The target was a protein from Micrococcales annotated as a glutathione S-transferase, and the sequence used may represent just one domain. Its binding site combined a helical surface with neighbouring strands and loops.

Target sequence: MAHRTDWDEALVTGEYRTSTRGASLDDVGFIHASRREQLPAVARFVHAGDTEELCVLVLDSETIEAAGTDVRLEDGGDGQLFPHVFGPIRPEWVHDVLPAVIGADGELRF

Starting minibinder, 76 residues: GVPPKSPTDLNPYESDDEILENARRAVEASPNPEYRREALAAIDRAREHIRRRPRHAFDAFISLLDAFEELEEKYQ

The two are predicted to dock like this:
């Protein structure tokens, strides 16, 4: 899940480098991604502090790894694994950009 | 920042310590001592994970929110 403005910037620069809570790849060491089933919890967490336009960038880990960037499933501390991308995301790896909204109930819709 | 209405309503743009403390305050407001005990233990686990791997804090908070949802259903 991404801010639309960050995606728009990546289309200009050729690299998407935003990770979590506005921190960059350089700050965090990886770009935090989510599996589809993890998005409801991510949306609930970011809902309270985020008023900006959102979108879902659809990526395929096989495509990213084939290009030479590591994708690792790492433990969040409770056995749930999150995909971390160890390099900038190139826009050509994104095969769909879905407009997204979080409703008043905290439910993500895209 | 603004105190959350419930433990699952946290502001991600506060510092990690502020998020943890606000979660604690929201949990302490619950009248159910069993819920409080289990929810505080979940906060302690998240705090320890963040201490060990500060750059993975986002994951720890997502896992904490999942734990809170489960506990709220359990003690509903």
């Amino acid at each position: 899940m991404a801010h639309r403005t960050d995606w728009d910037e990546a289309l200009v620069t050729g690299e998407y480098r935003t990770s979590t809570r506005g921190a960059s790849l350089d700050d965090v060491g990886f770009i935090h991604a989510s599996r589809r089933e993890q998005l409801p919890a991510v949306a609930r967490f970011v809902h309270a502090g985020d008023t900006e336009e959102l979108c879902v960038l659809v990526l395929d880990s096989e495509t990213i790894e084939a290009a030479g960037t590591d994708v690792r499933l790492e433990d969040g501390g409770d056995g749930q694994l999150f995909p971390h991308v160890f390099g900038p995301i190139r826009p050509e790896w994104v095969h769909d950009v879905l407009p997204a909204v979080i409703g008043a109930d905290g439910e993500l819709r895209f | 920042g603004v105190p959350p209405k419930s433990p699952t309503d946290l502001n991600p743009y506060e510092s990690d310590d502020e998020i943890l403390e606000n979660a604690r305050r929201a949990v302490e407001a619950s009248p159910n001592p069993e819920y409080r005990r289990e929810a505080l233990a979940a906060i302690d686990r998240a705090r320890e994970h963040i201490r060990r791997r500060p750059r993975h804090a986002f994951d720890a908070f997502i896992s904490l929110l999942d734990a809170f949802e489960e506990l709220e259903e359990k003690y509903q």

On the target, A41, V42 and F45 formed a hydrophobic patch flanked by R21 and R44. Nearby lay H32, F82, H84 and a glycine-rich stretch from D75 to D78. The binder met this site with its third helix and an N-terminal loop, helped by residues in and around its other helices.

Every structure and effect on binding described here was computed, and none was measured. Mutations always refer to the binder, and each mutant was compared with the baseline, the best design up to that point.

The first mutant, Y13N + S30L + D66M, had a large positive predicted effect. Binder Y13 had rested against target R21 and G49, whereas N13 hydrogen-bonded to the G49 backbone. In the third helix, M66 gave up the aspartate's hydrogen bond to target Q80 and packed against Q38, A41 and Q80, a surface that plausibly suited a flexible, nonpolar side chain. Position 30 made no lasting contact in either form. Binder R45 also gained a salt bridge to target D78. The credit could not be divided, and all three mutations entered the baseline.

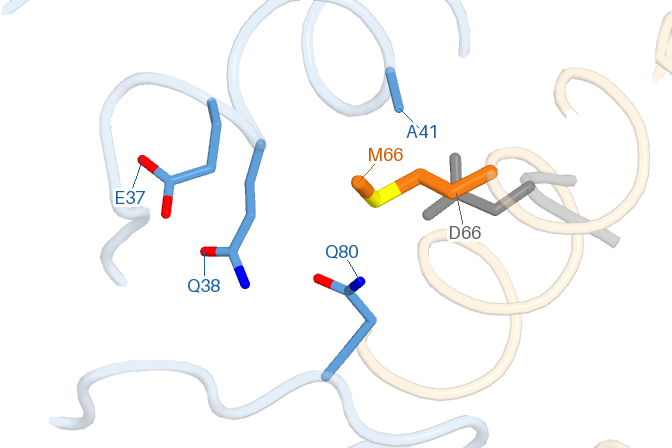
D66M beside target E37, Q38, A41 and Q80, with the old side chain gray, the new one orange and the target's residues blue. These views use one predicted model apiece and draw its polar contacts as dashes; the text follows the consensus of the predictions, so the two can differ.

With F58G + F61Y + M66Y, the mutant was far less likely to bind, by the model. Binder F58 had nestled among target T20, R21, H32, V42, F45 and V46, with F61 against R21 and F45. The mutant could not be placed reliably, so its contacts were unknown. Glycine removed an entire ring and tends to destabilize helices, making it a natural suspect, though either tyrosine might have contributed.

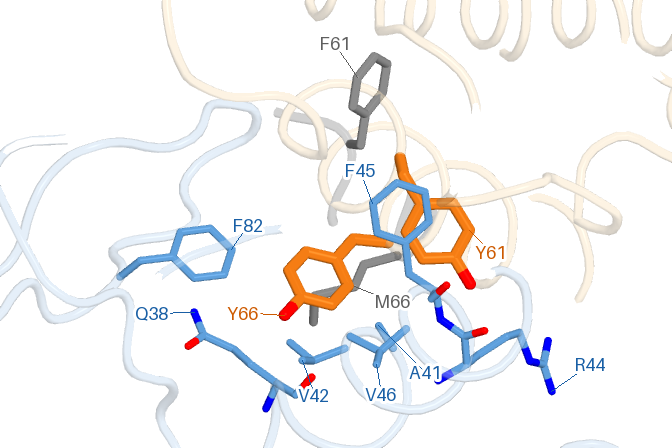
M66Y and F61Y overlaid on the baseline pose, with target Q38, A41, V42, R44, F45, V46 and F82.

For V2P + E69M, the modelled interaction got stronger. Position 2, in the N-terminal loop, had no persistent contact before or after. In the third helix, M69 traded the glutamate's salt bridge with target R44 for packing on A41. Extending the nonpolar face may have been worth more than an exposed ion pair, although the proline's share was unknown. Both mutations were carried forward.

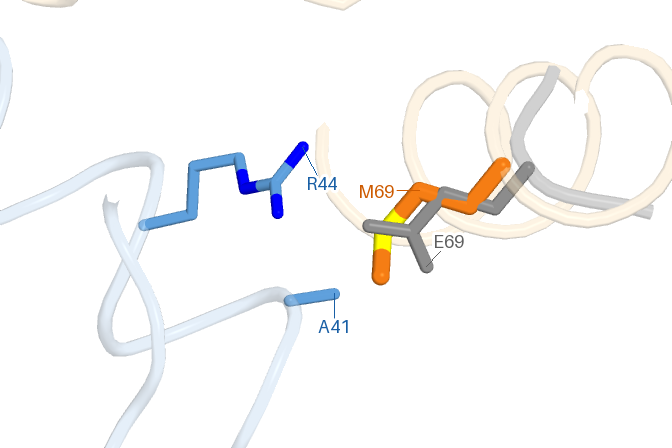
E69M with target A41 and R44.

S6K + F61L left predicted binding essentially unchanged. The lysine brought a positive charge near target R44, where the loop serine had made no regular contact. Binder L61 kept the phenylalanine's contact with target F45 but no longer reached R21. A ring at 61 therefore seemed dispensable, and the baseline stayed as it was.

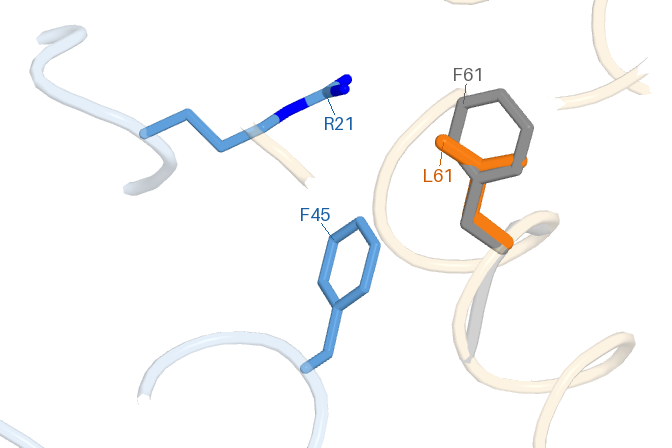
F61L with target R21 and F45.

D16Y + D59A was expected to reduce affinity sharply. Binder D16, in the first helix, had formed a salt bridge with target R21, which tyrosine only grazed. D59, in the third helix, had hydrogen-bonded to target H32 and H84, while alanine retained only packing on F82. Either missing carboxylate could have explained the result. Binder N13 also lost its hold on target G49.

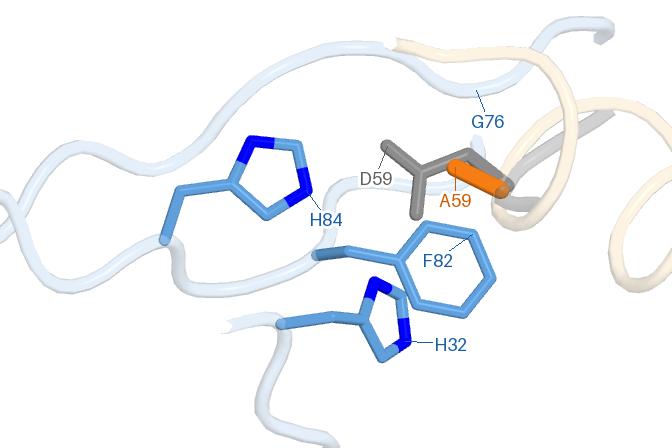
D59A with target H32, G76, F82 and H84.

The predicted effect of D16T + H56M + I62V was strongly negative. Threonine at 16 lost the salt bridge to target R21. In the loop before the third helix, M56 kept the histidine's contacts with target E74 and H84 but not F30. Valine at 62, one carbon smaller than isoleucine, still touched target A41, V42 and F82 but fell short of F45. Each mutation thus cost a contact, and none could be singled out.

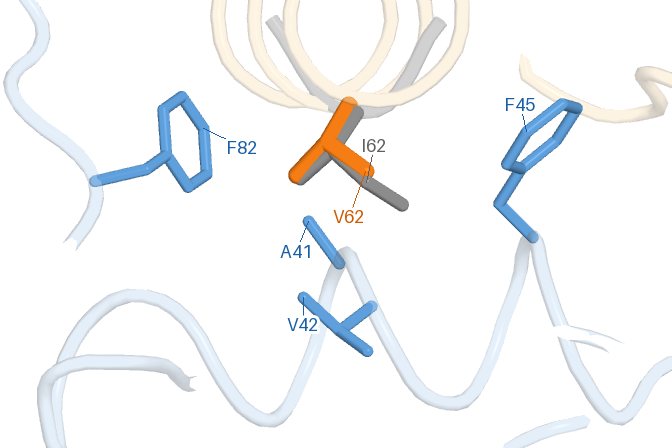
I62V with target A41, V42, F45 and F82.

L10Y + P12I, both in the N-terminal loop, made the modelled interaction much weaker. Tyrosine lay against target F45, as leucine had. Binder P12 had covered target R21, F45, A48 and G49, whereas isoleucine touched R21, F45 and V46, and neighbouring N13 lost its hydrogen bond to G49. Proline's rigid ring may have held the loop in a shape that reached the end of the target helix.

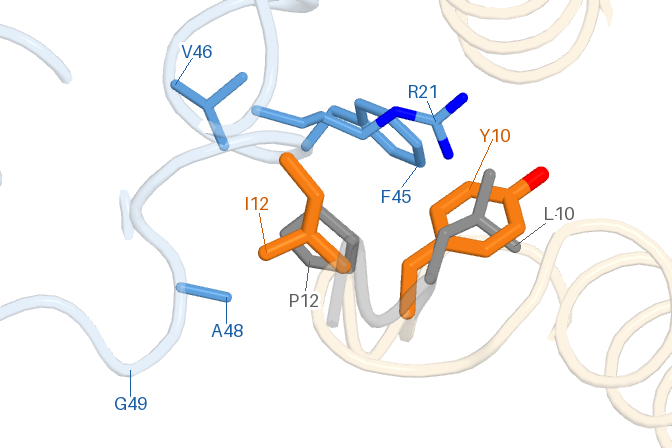
P12I and L10Y with target R21, F45, V46, A48 and G49.

By the model, P12D + M66L was much less likely to bind. Binder D12 gained a salt bridge to target R21 and a backbone hydrogen bond to F45, but the loop again lost A48 and G49. L66 kept target A41 and Q80 while missing Q38, which methionine had reached. The new polar bonds apparently did not compensate for what was lost.

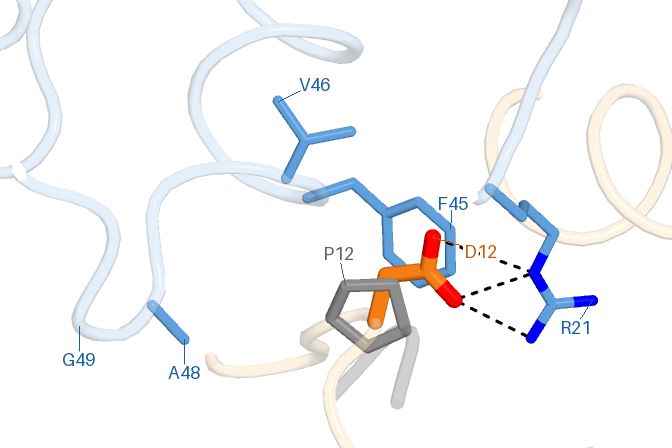
P12D with target R21, F45, V46, A48 and G49.

R45H + H49N, in the second helix, was expected to reduce affinity. Binder R45 had paired with target D78; the shorter, largely neutral histidine hydrogen-bonded to the G77 backbone instead. At binder position 49, asparagine moved the histidine's backbone hydrogen bond from target D75 to G76. Binder S63 also exchanged its bonds to target G76 and G77 for one to D78. This rearranged network, lacking the salt bridge, seemed a poorer match.

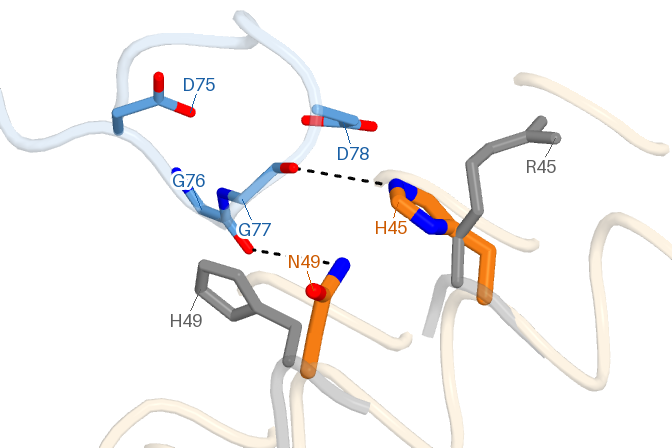
H49N and R45H with target D75, G76, G77 and D78.

R53P + D59E had a large negative predicted effect. Binder position 53, in the loop after the second helix, had no stable contact either way, though proline could have constrained the backbone. E59 kept the hydrogen bond to target H84 but merely packed against H32. The charge was unchanged, which suggested that aspartate's shorter length mattered for bridging the histidines.

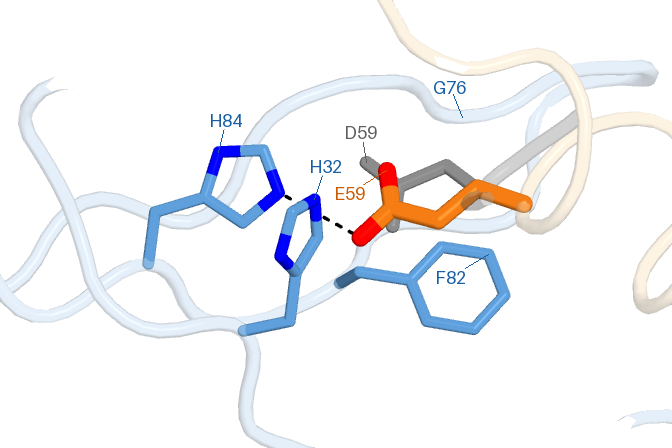
D59E with target H32, G76, F82 and H84.

Under L10E + F58I, the modelled interaction weakened greatly. No trustworthy binding arrangement emerged, leaving only the old contacts to reason from. Binder L10 had covered target F45, an unpromising partner for a carboxylate. Isoleucine at 58 remained hydrophobic, but probably could not fill the space between target R21, H32 and F45 as a flat ring had.

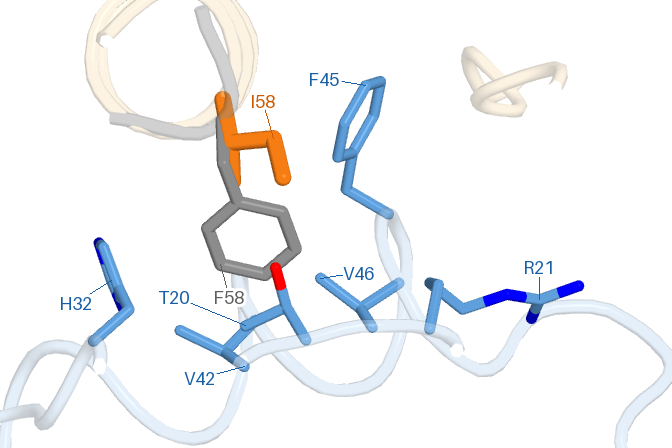
F58I with target T20, R21, H32, V42, F45 and V46.

L10F + F58S + D59E was expected to lower affinity substantially. Binder F10 preserved the contact with target F45, but the small, polar S58 only brushed R21 and F45, giving up the phenylalanine's broad packing. E59 again hydrogen-bonded to target H84 without bonding to H32. Disturbing these adjacent positions probably loosened the start of the third helix from the target.

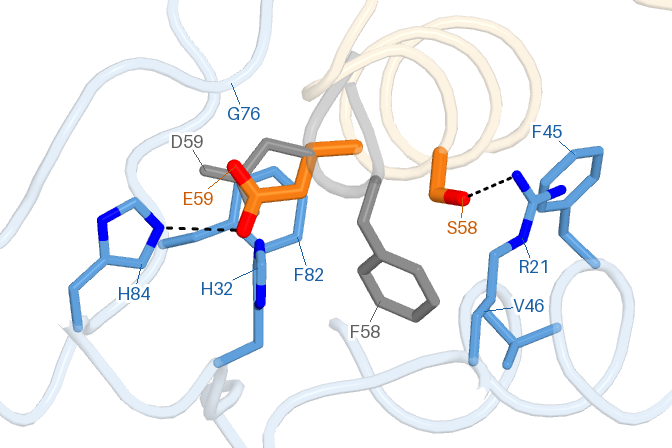
D59E and F58S with target R21, H32, F45, V46, G76, F82 and H84.

The model made D16W + S63H far less likely to bind. It gave no dependable placement for this mutant. Tryptophan could not have replaced the salt bridge from binder D16 to target R21. Binder S63, in the third helix, had hydrogen-bonded to the backbone of target G76 and G77, a close approach that may have left too little room for histidine.

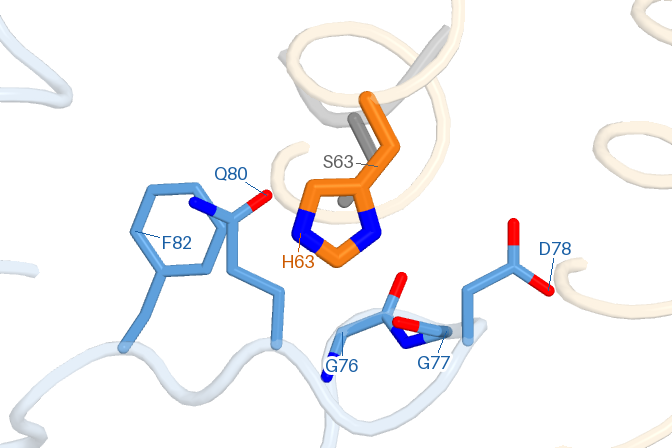
S63H with target G76, G77, D78, Q80 and F82.

For P12Y + F58L + I62L, the predicted effect was heavily negative. Binder Y12 made a backbone hydrogen bond to target F45, yet the loop lost A48 and G49, as with the other proline replacements. L58 retained target T20, H32 and F45 but lost R21 and V42. L62 kept all of isoleucine's partners, so the contacts pointed more toward positions 12 and 58.

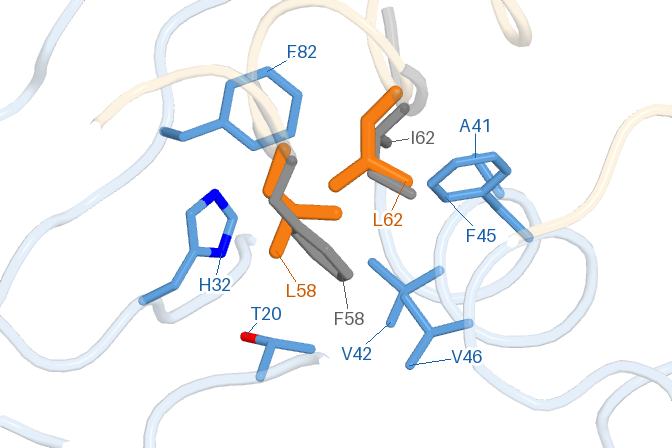
F58L and I62L with target T20, H32, A41, V42, F45, V46 and F82.

D16W + R55V + D59I gave a far weaker modelled interaction. Its position on the target was too uncertain to read contacts from. Binder R55, in a loop, had only skimmed target V28 and F30. The likelier causes were the nonpolar replacements for D16 and D59, which could not reproduce the bonds to target R21, H32 and H84.

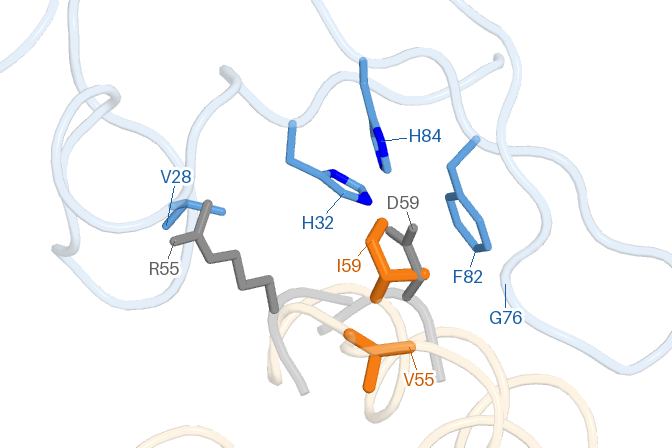
D59I and R55V overlaid on the baseline pose, with target V28, H32, G76, F82 and H84.

A steep drop in affinity was expected for L10F + D16H + R45V. Binder F10 still packed on target F45, but H16 had no consistent contact, and V45 touched target D78 without pairing with its charge. The salt bridges to target R21 and D78 thus vanished together, a plausible explanation, along with the hydrogen bond from binder N13 to target G49.

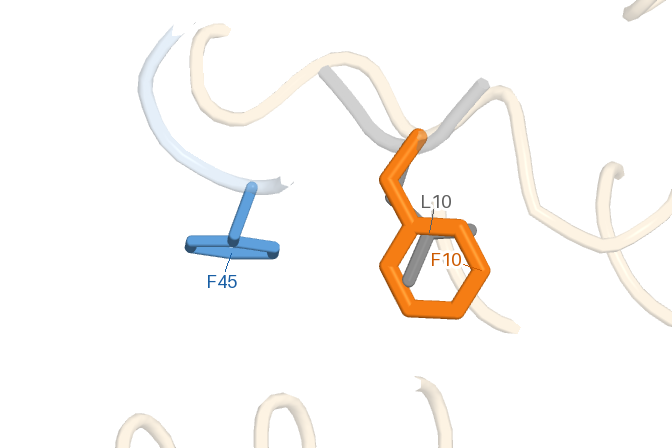
L10F with target F45.

R53N + A67K was expected to enhance affinity. Binder position 53 still had no lasting contact, and K67 in the third helix only grazed target D78, as alanine had. Binder M66 even lost its contact with target A41. A positive charge near D78 might have helped, but no salt bridge from K67 appeared and the contacts did not explain the gain. Both mutations were kept.

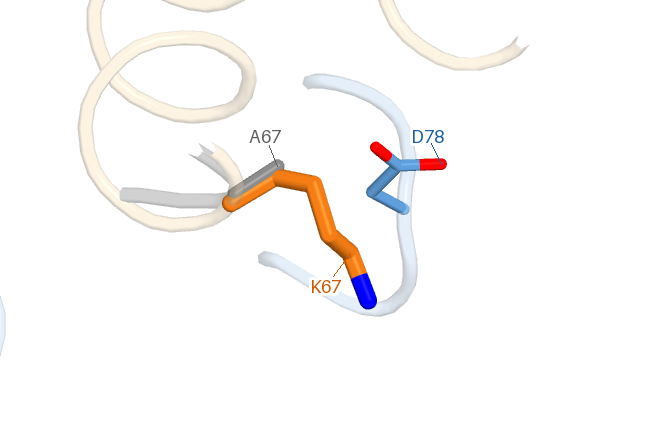
A67K with target D78.

That mutant was the best design overall, carrying V2P, Y13N, S30L, R53N, D66M, A67K and E69M. Its interface was modelled with confidence, and its predicted binding was far better than that of the starting design.

Final sequence: GPPPKSPTDLNPNESDDEILENARRAVEALPNPEYRREALAAIDRAREHIRRNPRHAFDAFISLLMKFMELEEKYQ

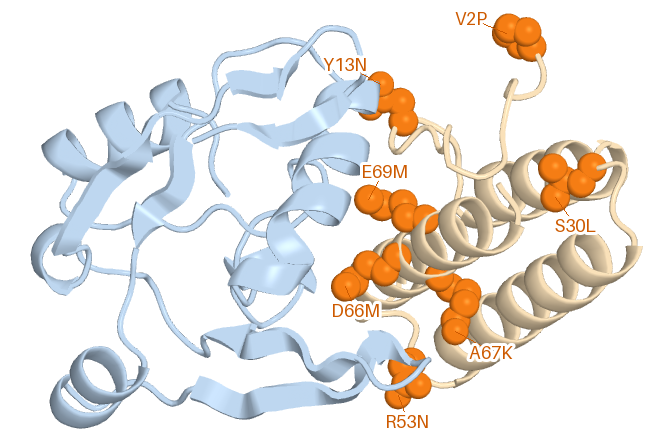
The final complex, with the target pale blue, the binder pale orange and side chains that differ from the start as orange spheres.

Because mutations always came in groups, the lessons for single positions remained inferences. The predictions favored a hydrophobic face around target F45 and A41, built from binder L10, F58, F61, I62 and L65 and extended by methionines at 66 and 69. Position 58 appeared to need its aromatic ring, while 61 tolerated leucine. In the N-terminal loop, they favored proline at 12, with asparagine at 13 bonding to the backbone of target G49.

Around that core, the predictions favored precisely sized polar partners: binder D16 for target R21, binder D59 for target H32 and H84, binder R45 for target D78, and binder H49 and a small S63 for the backbone of target D75 to G77. The changes to avoid were shrinking F58, replacing P12, removing the charge at 16 or 45, and lengthening or neutralizing D59.